# Shaping a minibinder for a HotDog ACOT-type protein

The starting design is a 69-residue minibinder that lays two helices across the strands and loops of its target, a HotDog ACOT-type domain-containing protein from Lactobacillaceae.

Starting design: SREREERKARYERKMYYYEDKVRNLFSQLQAVQRSPDDSPAAKRRAAELKRKMKKAQRHQKKYIALIQQ

Target, possibly one domain of the full protein: MDNIFFKRQMADYFVTPSMLNHMNITHGGTILYNIDSAMGIFANSYCHSRTLTGRIDKFIFHKKSYVGDHINFCITLLKTTSKTLTIYAEVNRLSLNSSDMELIGEAVFTYVVVDKNLEPIIGAIKPYKLTNTKEISYVKAIKKRFGIN

Predicted complex (target, then binder):
Amino acid sequence: MDNIFFKRQMADYFVTPSMLNHMNITHGGTILYNIDSAMGIFANSYCHSRTLTGRIDKFIFHKKSYVGDHINFCITLLKTTSKTLTIYAEVNRLSLNSSDMELIGEAVFTYVVVDKNLEPIIGAIKPYKLTNTKEISYVKAIKKRFGIN
Amino acid sequence: SREREERKARYERKMYYYEDKVRNLFSQLQAVQRSPDDSPAAKRRAAELKRKMKKAQRHQKKYIALIQQ
């Protein structure tokens, strides 16, 4: 039985000429916008409830991306509290000259579960429990690397 | 000019067409690569998908270059 909240491939886009900065590199805000959107959908699917971005914990650009790149997100739930979800994404690219994905960035965001009035809901999030050893190791390593308890 | 803008729009439509092709082929390639099936037939299918994807990427690259001129 697969954990759909572990390394879930979600959302993609292609870098178009209009997304480039003056140096012909993808504007960092484009990546940020797309990953926040993907993680929001991911958070909503876990909670079956509305969520808002509460915090951008970390966003790291390891490598640049260029026009024509196919950008993909690999998204993992790290932890939940009574009202939040902390979510990690690998940002991967498929260049015009490759059939293999390359890691170009990483992100950790925290989302808040909210009601129709956009107020936090306490206790609306089912406990997140990992039992697979590889999943536990992966998540533990990310938490340690990013200082997440 | 109007002619230049119409030509750019045509190239953009082509670019999007080949982006969609690449997206679909990559999705199929990932499905094959994630399967535990390690048979010669599965390997041939992956190679075929890679060849088709590279062809679509060459078209994508062509129209990007035409748009940026």
């Amino acid at each position: 039985m697969d954990n759909i909240f572990f390394k879930r491939q979600m959302a993609d886009y292609f870098v178009t000429p209009s997304m480039l900065n003056h140096m012909n590199i993808t504007h960092g805000g484009t990546i940020l916008y797309n990953i926040d959107s993907a993680m929001g959908i991911f958070a909503n699917s876990y909670c079956h409830s509305r969520t808002l971005t509460g915090r951008i914990d970390k966003f790291i650009f390891h490598k640049k991306s260029y026009v024509g790149d196919h950008i993909n997100f690999c998204i993992t739930l790290l932890k939940t509290t009574s009202k939040t979800l902390t979510i990690y994404a690998e940002v991967n690219r498929l260049s015009l000259n490759s059939s293999d994905m390359e890691l170009i960035g990483e992100a950790v965001f925290t989302y808040v579960v909210v009601d129709k009035n956009l107020e936090p809901i306490i206790g609306a999030i089912k406990p997140y429990k990992l039992t697979n050893t590889k999943e536990i190791s992966y998540v533990k390593a990310i938490k340690k690397r990013f200082g997440i308890n | 000019s109007r002619e230049r803008e119409e030509r750019k729009a045509r190239y953009e439509r082509k670019m999007y067409y080949y982006e969609d092709k690449v997206r679909n082929l990559f999705s199929q390639l990932q499905a094959v690569q994630r399967s535990p099936d390690d048979s010669p037939a599965a390997k041939r299918r992956a190679a075929e998908l890679k060849r088709k994807m590279k062809k679509a990427q060459r078209h994508q690259k062509k129209y990007i270059a035409l748009i940026q001129q």

On the binder's first helix, Glu19, Val22 and Arg23 gather around target Phe14, and Arg23 forms a salt bridge with target Asp12. The second helix runs from target Ser99, past Leu96 and Val67, to Pro17. All structures and binding effects here are computed, and it would take experiments to confirm them. Each design changes binder residues in the template, meaning the best design so far.

1. Does proline in place of Glu19, with serine in place of Arg23, make the association less stable? Yes, it is predicted to be less stable. Both original residues touch target Phe14, and Arg23 pairs with target Asp12. The variant cannot be placed reliably, but serine gives up the positive charge and proline may disturb the helix.

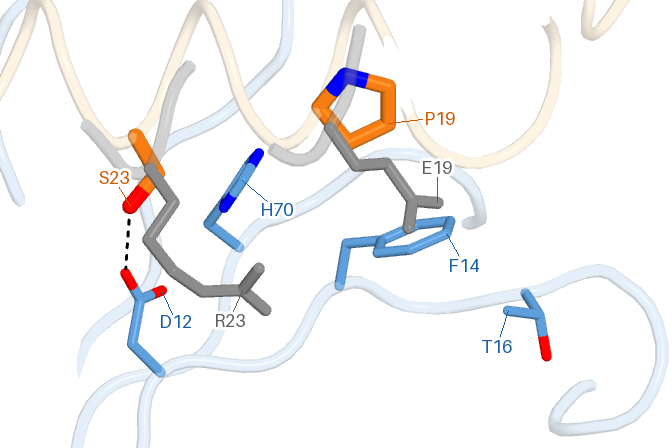
Proline in place of Glu19 and serine in place of Arg23 near target Asp12 and Phe14, with old side chains gray, new ones orange and target residues blue. These views use one predicted model apiece and draw its polar contacts as dashes; only those that persist from model to model count as bonds in the text.

2. Does phenylalanine in place of Ile64 raise binding? It doesn't; predicted binding falls sharply. Ile64, on the second helix, rests against target Val67, and the variant finds no convincing position on the target. Both side chains are hydrophobic, so the ring's size or shape is the likely problem.

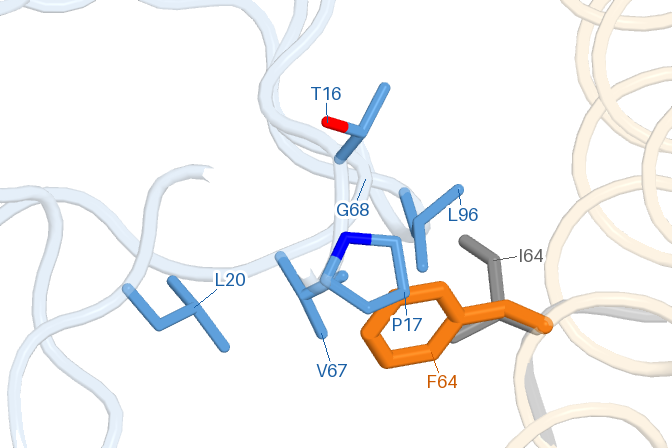
Phenylalanine in place of Ile64, overlaid on the template's pose near target Pro17 and Val67.

3. Would methionine in place of Glu19, asparagine in place of Arg34 and leucine in place of Met53 hurt the binder's grip? Yes, they are expected to weaken it. In the template, Glu19 meets target Phe14, Arg34 grazes target Gln9, and Met53 lies against target Leu94 and Ser99. The new contacts are too uncertain to explain the loss.

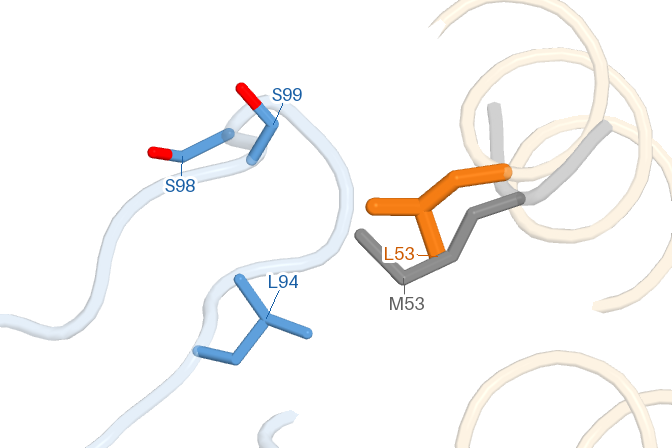
Leucine in place of Met53, beside target Leu94, Ser98 and Ser99.

4. Does methionine in place of Gln68 destabilize the complex? No, the modelled complex becomes more stable. At the end of the second helix, glutamine touches target Pro17, while methionine reaches both Pro17 and Val67. A flexible, nonpolar side chain seems a better match for this hydrophobic patch. This design becomes the template.

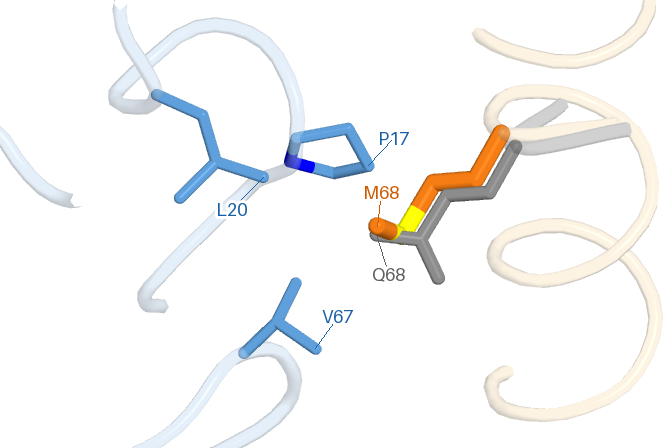
Methionine in place of Gln68, with target Pro17, Leu20 and Val67.

5. Do glycine in place of Met15 and tryptophan in place of Gln57 raise binding? They don't; computed binding is far weaker. Met15 covers target Thr16 and Pro17, while Gln57 hydrogen-bonds to the backbone of target Ser95 and Ser98. No dependable pose emerges, but glycine removes a packing side chain, and tryptophan may be too bulky for that loop.

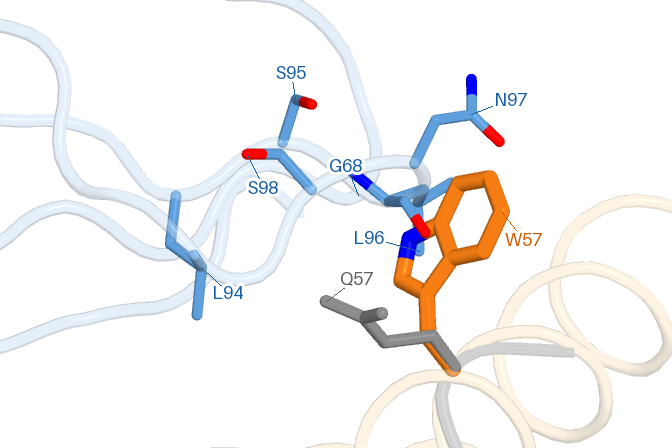
Tryptophan in place of Gln57, overlaid on the template's pose beside target Ser95, Leu96 and Ser98.

6. Would alanine in place of Lys61 loosen the binder's hold? No, binding is predicted to stay about the same. This second-helix position touches target Leu96 with either residue, suggesting that lysine's length and charge add little. The template keeps Lys61.

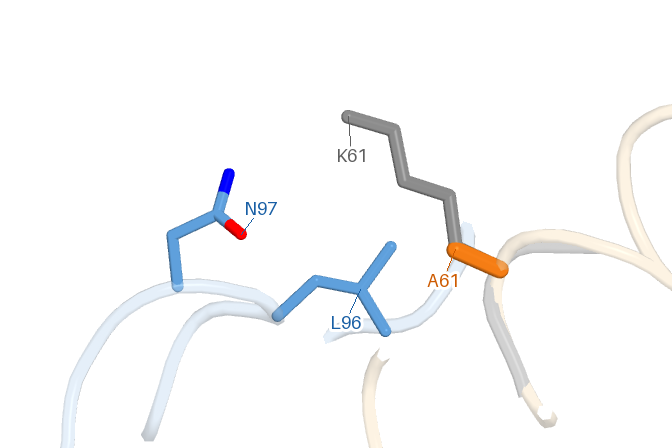
Alanine in place of Lys61, next to target Leu96 and Asn97.

7. Do leucine in place of Phe26, glutamate in place of Gln57 and tyrosine in place of Ile67 make the association less stable? Yes, predicted stability drops steeply. In the template, Phe26 sits on target Leu94 and Met101, Gln57 bonds to the target's loop backbone, and Ile67 touches target Pro17. The variant's placement is uncertain. Glutamate lacks glutamine's hydrogen-bond donor, which could matter, though either other change may contribute.

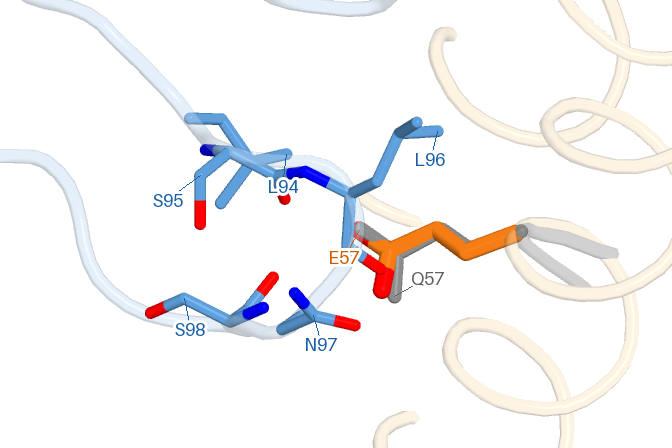
Glutamate in place of Gln57, superimposed on the template's pose near target Ser95 and Ser98.

8. Does tyrosine in place of Glu19, with asparagine in place of Lys61, strengthen binding? It doesn't; modelled binding is much weaker. The original residues touch target Phe14 and Leu96, respectively, and their replacements cannot be located with confidence. Since position 61 tolerates alanine, crowding by tyrosine is plausible, but asparagine may also suit the helix poorly.

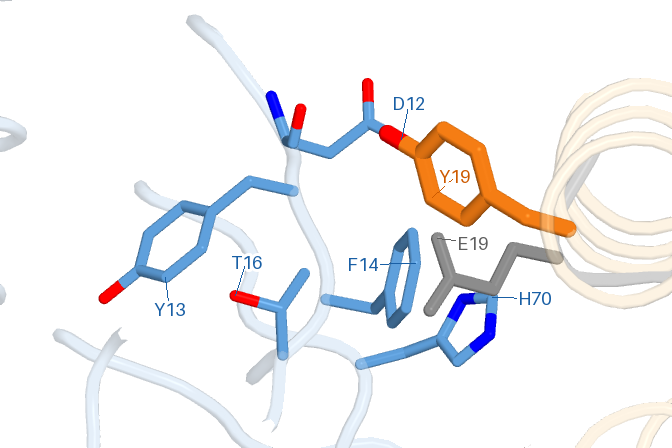
Tyrosine in place of Glu19, near target Phe14 and His70.

9. Would histidine in place of Glu19 and tryptophan in place of Lys61 hurt the grip? Yes, they are predicted to weaken it greatly. Rings now replace the flexible side chains that meet target Phe14 and Leu96, and no clear binding arrangement results. There may be too little room at either site.

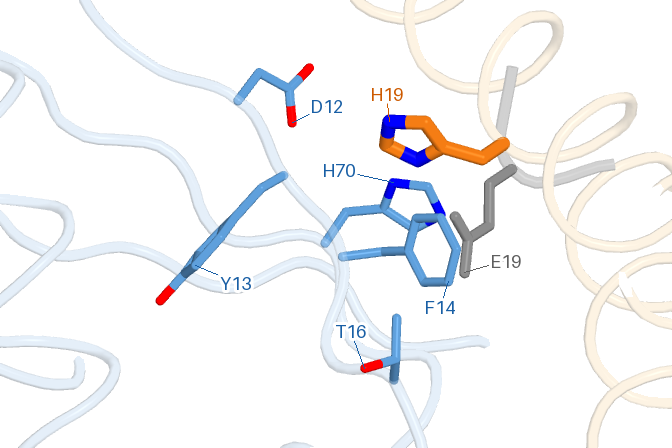
Histidine in place of Glu19, with target Phe14, Thr16 and His70.

10. Does glutamine in place of both Met15 and Val22 destabilize the association? Yes, computed stability is far lower. Met15 lies over target Thr16 and Pro17, and Val22 leans on target Phe14. Without a trustworthy pose the cause is uncertain, but polar amides are probably poor substitutes at these largely nonpolar contacts.

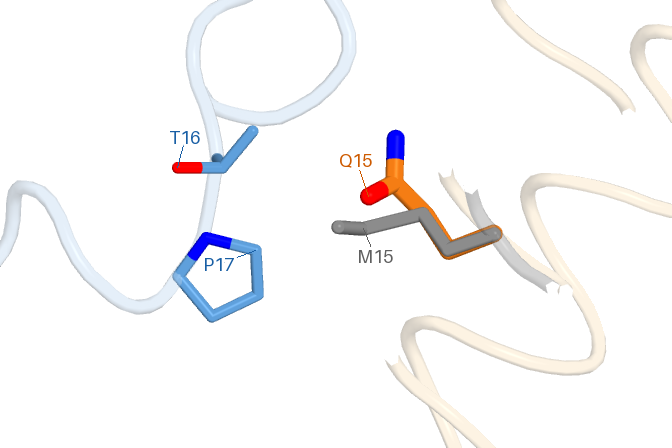
Glutamine in place of Met15, overlaid on the template's pose by target Thr16 and Pro17.

11. Do glutamine in place of Arg23 and phenylalanine in place of Lys50 raise binding? They don't; expected binding drops a long way, and the binder's position is unresolved. Neutral glutamine cannot reproduce the salt bridge from Arg23 to target Asp12, and phenylalanine may be ill suited to target Ser99, the polar residue that Lys50 touches. Either could be responsible.

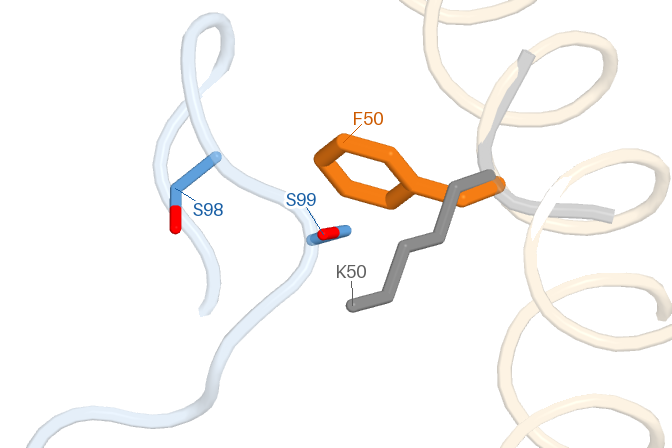
Phenylalanine in place of Lys50, superimposed on the template's pose near target Ser98 and Ser99.

12. Would glycine in place of Glu19 and leucine in place of Gln60 hurt the grip? No, they are predicted to improve it. Position 19 trades its contact with target Phe14 for a backbone hydrogen bond to target His70. Leu60 stays against target Leu96 but loses glutamine's contact with target Phe14 and its bond to the backbone of target Gly68. Binder Met15 and Tyr16 now meet target Phe14, with Tyr16 also reaching target Thr16, while binder Val22 and Arg23 leave that ring and the salt bridge disappears. Glycine may let the first helix settle differently, though neither change is tested alone. Both enter the template.

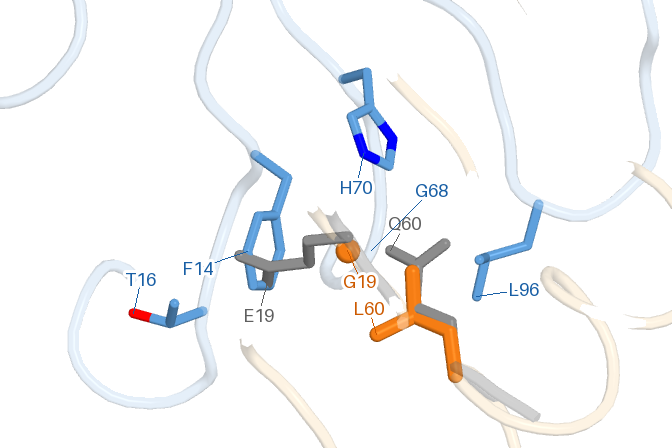
Glycine in place of Glu19 and leucine in place of Gln60, with target Phe14, His70 and Leu96.

13. Does arginine in place of Met68 make the association less stable? Yes, modelled stability falls. Arginine still touches target Pro17 and adds a hydrogen bond to target Asn24, but it loses target Val67. As with glutamine, a polar end here appears less useful than methionine's nonpolar packing.

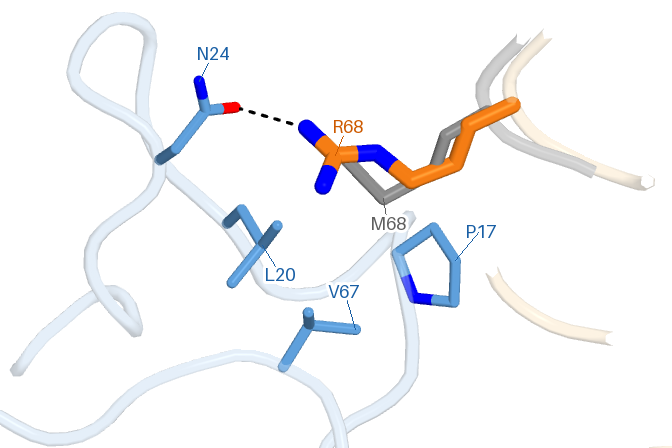
Arginine in place of Met68, near target Pro17, Asn24 and Val67.

14. Does leucine in place of both Phe26 and Ile64 raise binding? It doesn't; predicted binding is essentially flat. Leu26 keeps the contacts with target Leu94 and Met101, and Leu64 touches target Pro17 as well as Val67. Binder Met53 picks up target Leu94, and Lys61 hydrogen-bonds to target Asn97. Leucine seems an adequate substitute, but the added contacts bring no clear gain, so the template stands.

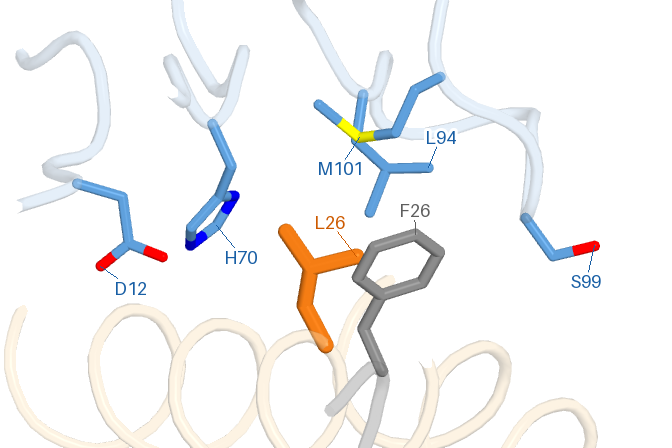
Leucine in place of Phe26, beside target Leu94 and Met101.

15. Would glutamine in place of Met15, proline in place of Gly19 and valine in place of Ile64 weaken the hold? Yes, the computed loss is large. Pro19 keeps the backbone bond to target His70 and touches target Phe14, while Val64 meets target Leu96 in addition to Val67. Gln15, however, loses methionine's contacts with target Phe14, Thr16 and Pro17, and binder Tyr16 also leaves that patch. This lost packing is a plausible cause, though the changes cannot be separated.

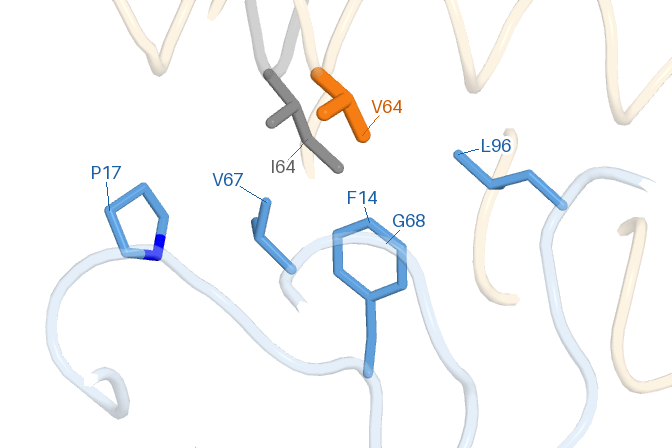
Valine in place of Ile64, with target Val67 and Leu96.

16. Do arginine in place of Val22, tyrosine in place of Arg23 and histidine in place of Phe26 destabilize the complex? Yes, it is predicted to be far less stable. Tyr23 and His26 keep their predecessors' contacts and add target His70 and the backbone of target Ser99, respectively. Where Val22 touches target His70, Arg22 reaches target Leu94 and Leu96 and bonds to the backbone of target Ser95 and Ser98. Binder Gln57 loses those same bonds, shifting to the backbone of target Leu96, and Gly19 loses its bond to target His70. The new interactions may be displacing better ones.

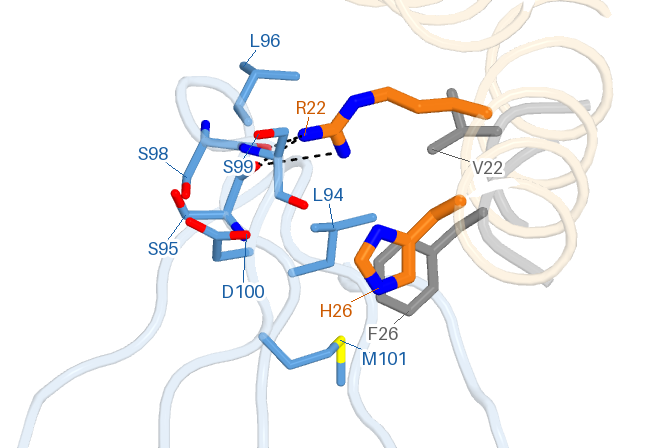
Arginine in place of Val22 and histidine in place of Phe26, near target Leu94, Ser95, Ser98 and Ser99.

17. Do threonine in place of Met15 and isoleucine in place of Met68 improve binding? They don't; modelled binding is much poorer. Thr15 retains target Phe14 but loses Thr16 and Pro17, and Ile68 retains target Pro17 but loses Val67. Binder Tyr16 also parts from target Thr16. These shorter, branched side chains probably lack methionine's reach.

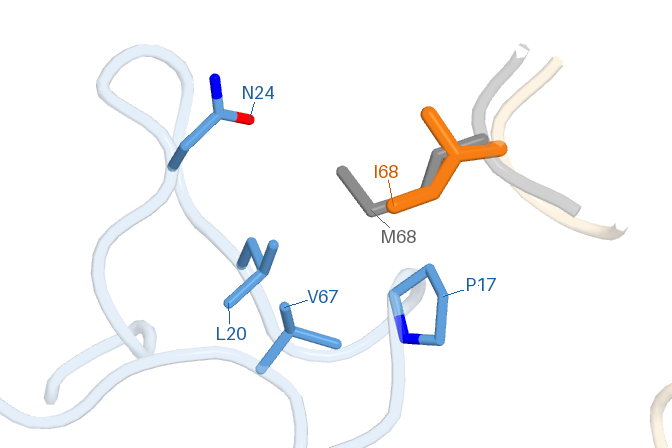
Isoleucine in place of Met68, beside target Pro17, Leu20 and Val67.

18. Would arginine in place of Gln33, with alanine in place of both Pro40 and Lys61, hurt the grip? No, the grip is expected to improve. Gln33, on the first helix, has no lasting target contact, whereas Arg33 forms a salt bridge with target Asp100 and a hydrogen bond to the backbone of target Ser99. Position 40, in the second helix, makes no consistent contact either way, and Ala61 only brushes target Leu96, where lysine rests. The new charge pair may help, as may alanine's preference for helices, but neither is isolated. All three changes are kept.

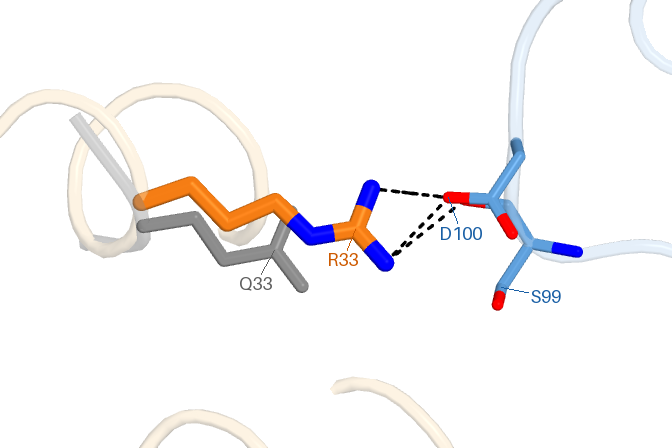
Arginine in place of Gln33, with target Ser99 and Asp100.

Design 18 is the best overall, with a confidently modelled interface and far better predicted binding than the start. It carries Gly19, Arg33, Ala40, Leu60, Ala61 and Met68.

Final design: SREREERKARYERKMYYYGDKVRNLFSQLQAVRRSPDDSAAAKRRAAELKRKMKKAQRHLAKYIALIMQ

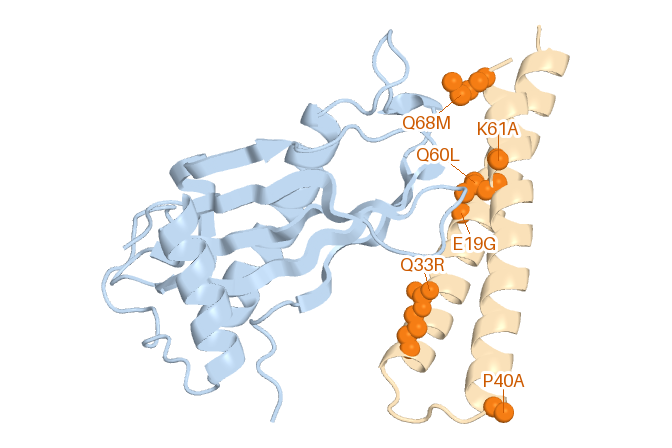
The final complex, with the target pale blue, the binder pale orange and side chains that differ from the start as orange spheres.

For this target, the predictions favor long, flexible, nonpolar side chains around its Pro17. Binder Met15 spans target Phe14, Thr16 and Pro17, while Met68 covers target Pro17, Leu20 and Val67, with binder Tyr16 and Ile67 alongside. They also favor binder Gly19, whose backbone bonds to target His70, paired with Leu60 against target Phe14 and Leu96. Binder position 26 accepts phenylalanine or leucine against target Leu94 and Met101, and position 64 accepts isoleucine or leucine against target Val67. Alanine suffices at position 61.

Along the target loop from Ser95 to Asp100, the favored design uses polar partners: an amide at binder position 57 for the backbone and an arginine at 33 for the aspartate. The predictions argue most directly against phenylalanine at binder position 64 and arginine at 68. With less certainty, because these changes come in combinations, they also discourage short or polar residues at 15, proline or bulky residues at 19, long polar residues at 22, and replacing Gln57.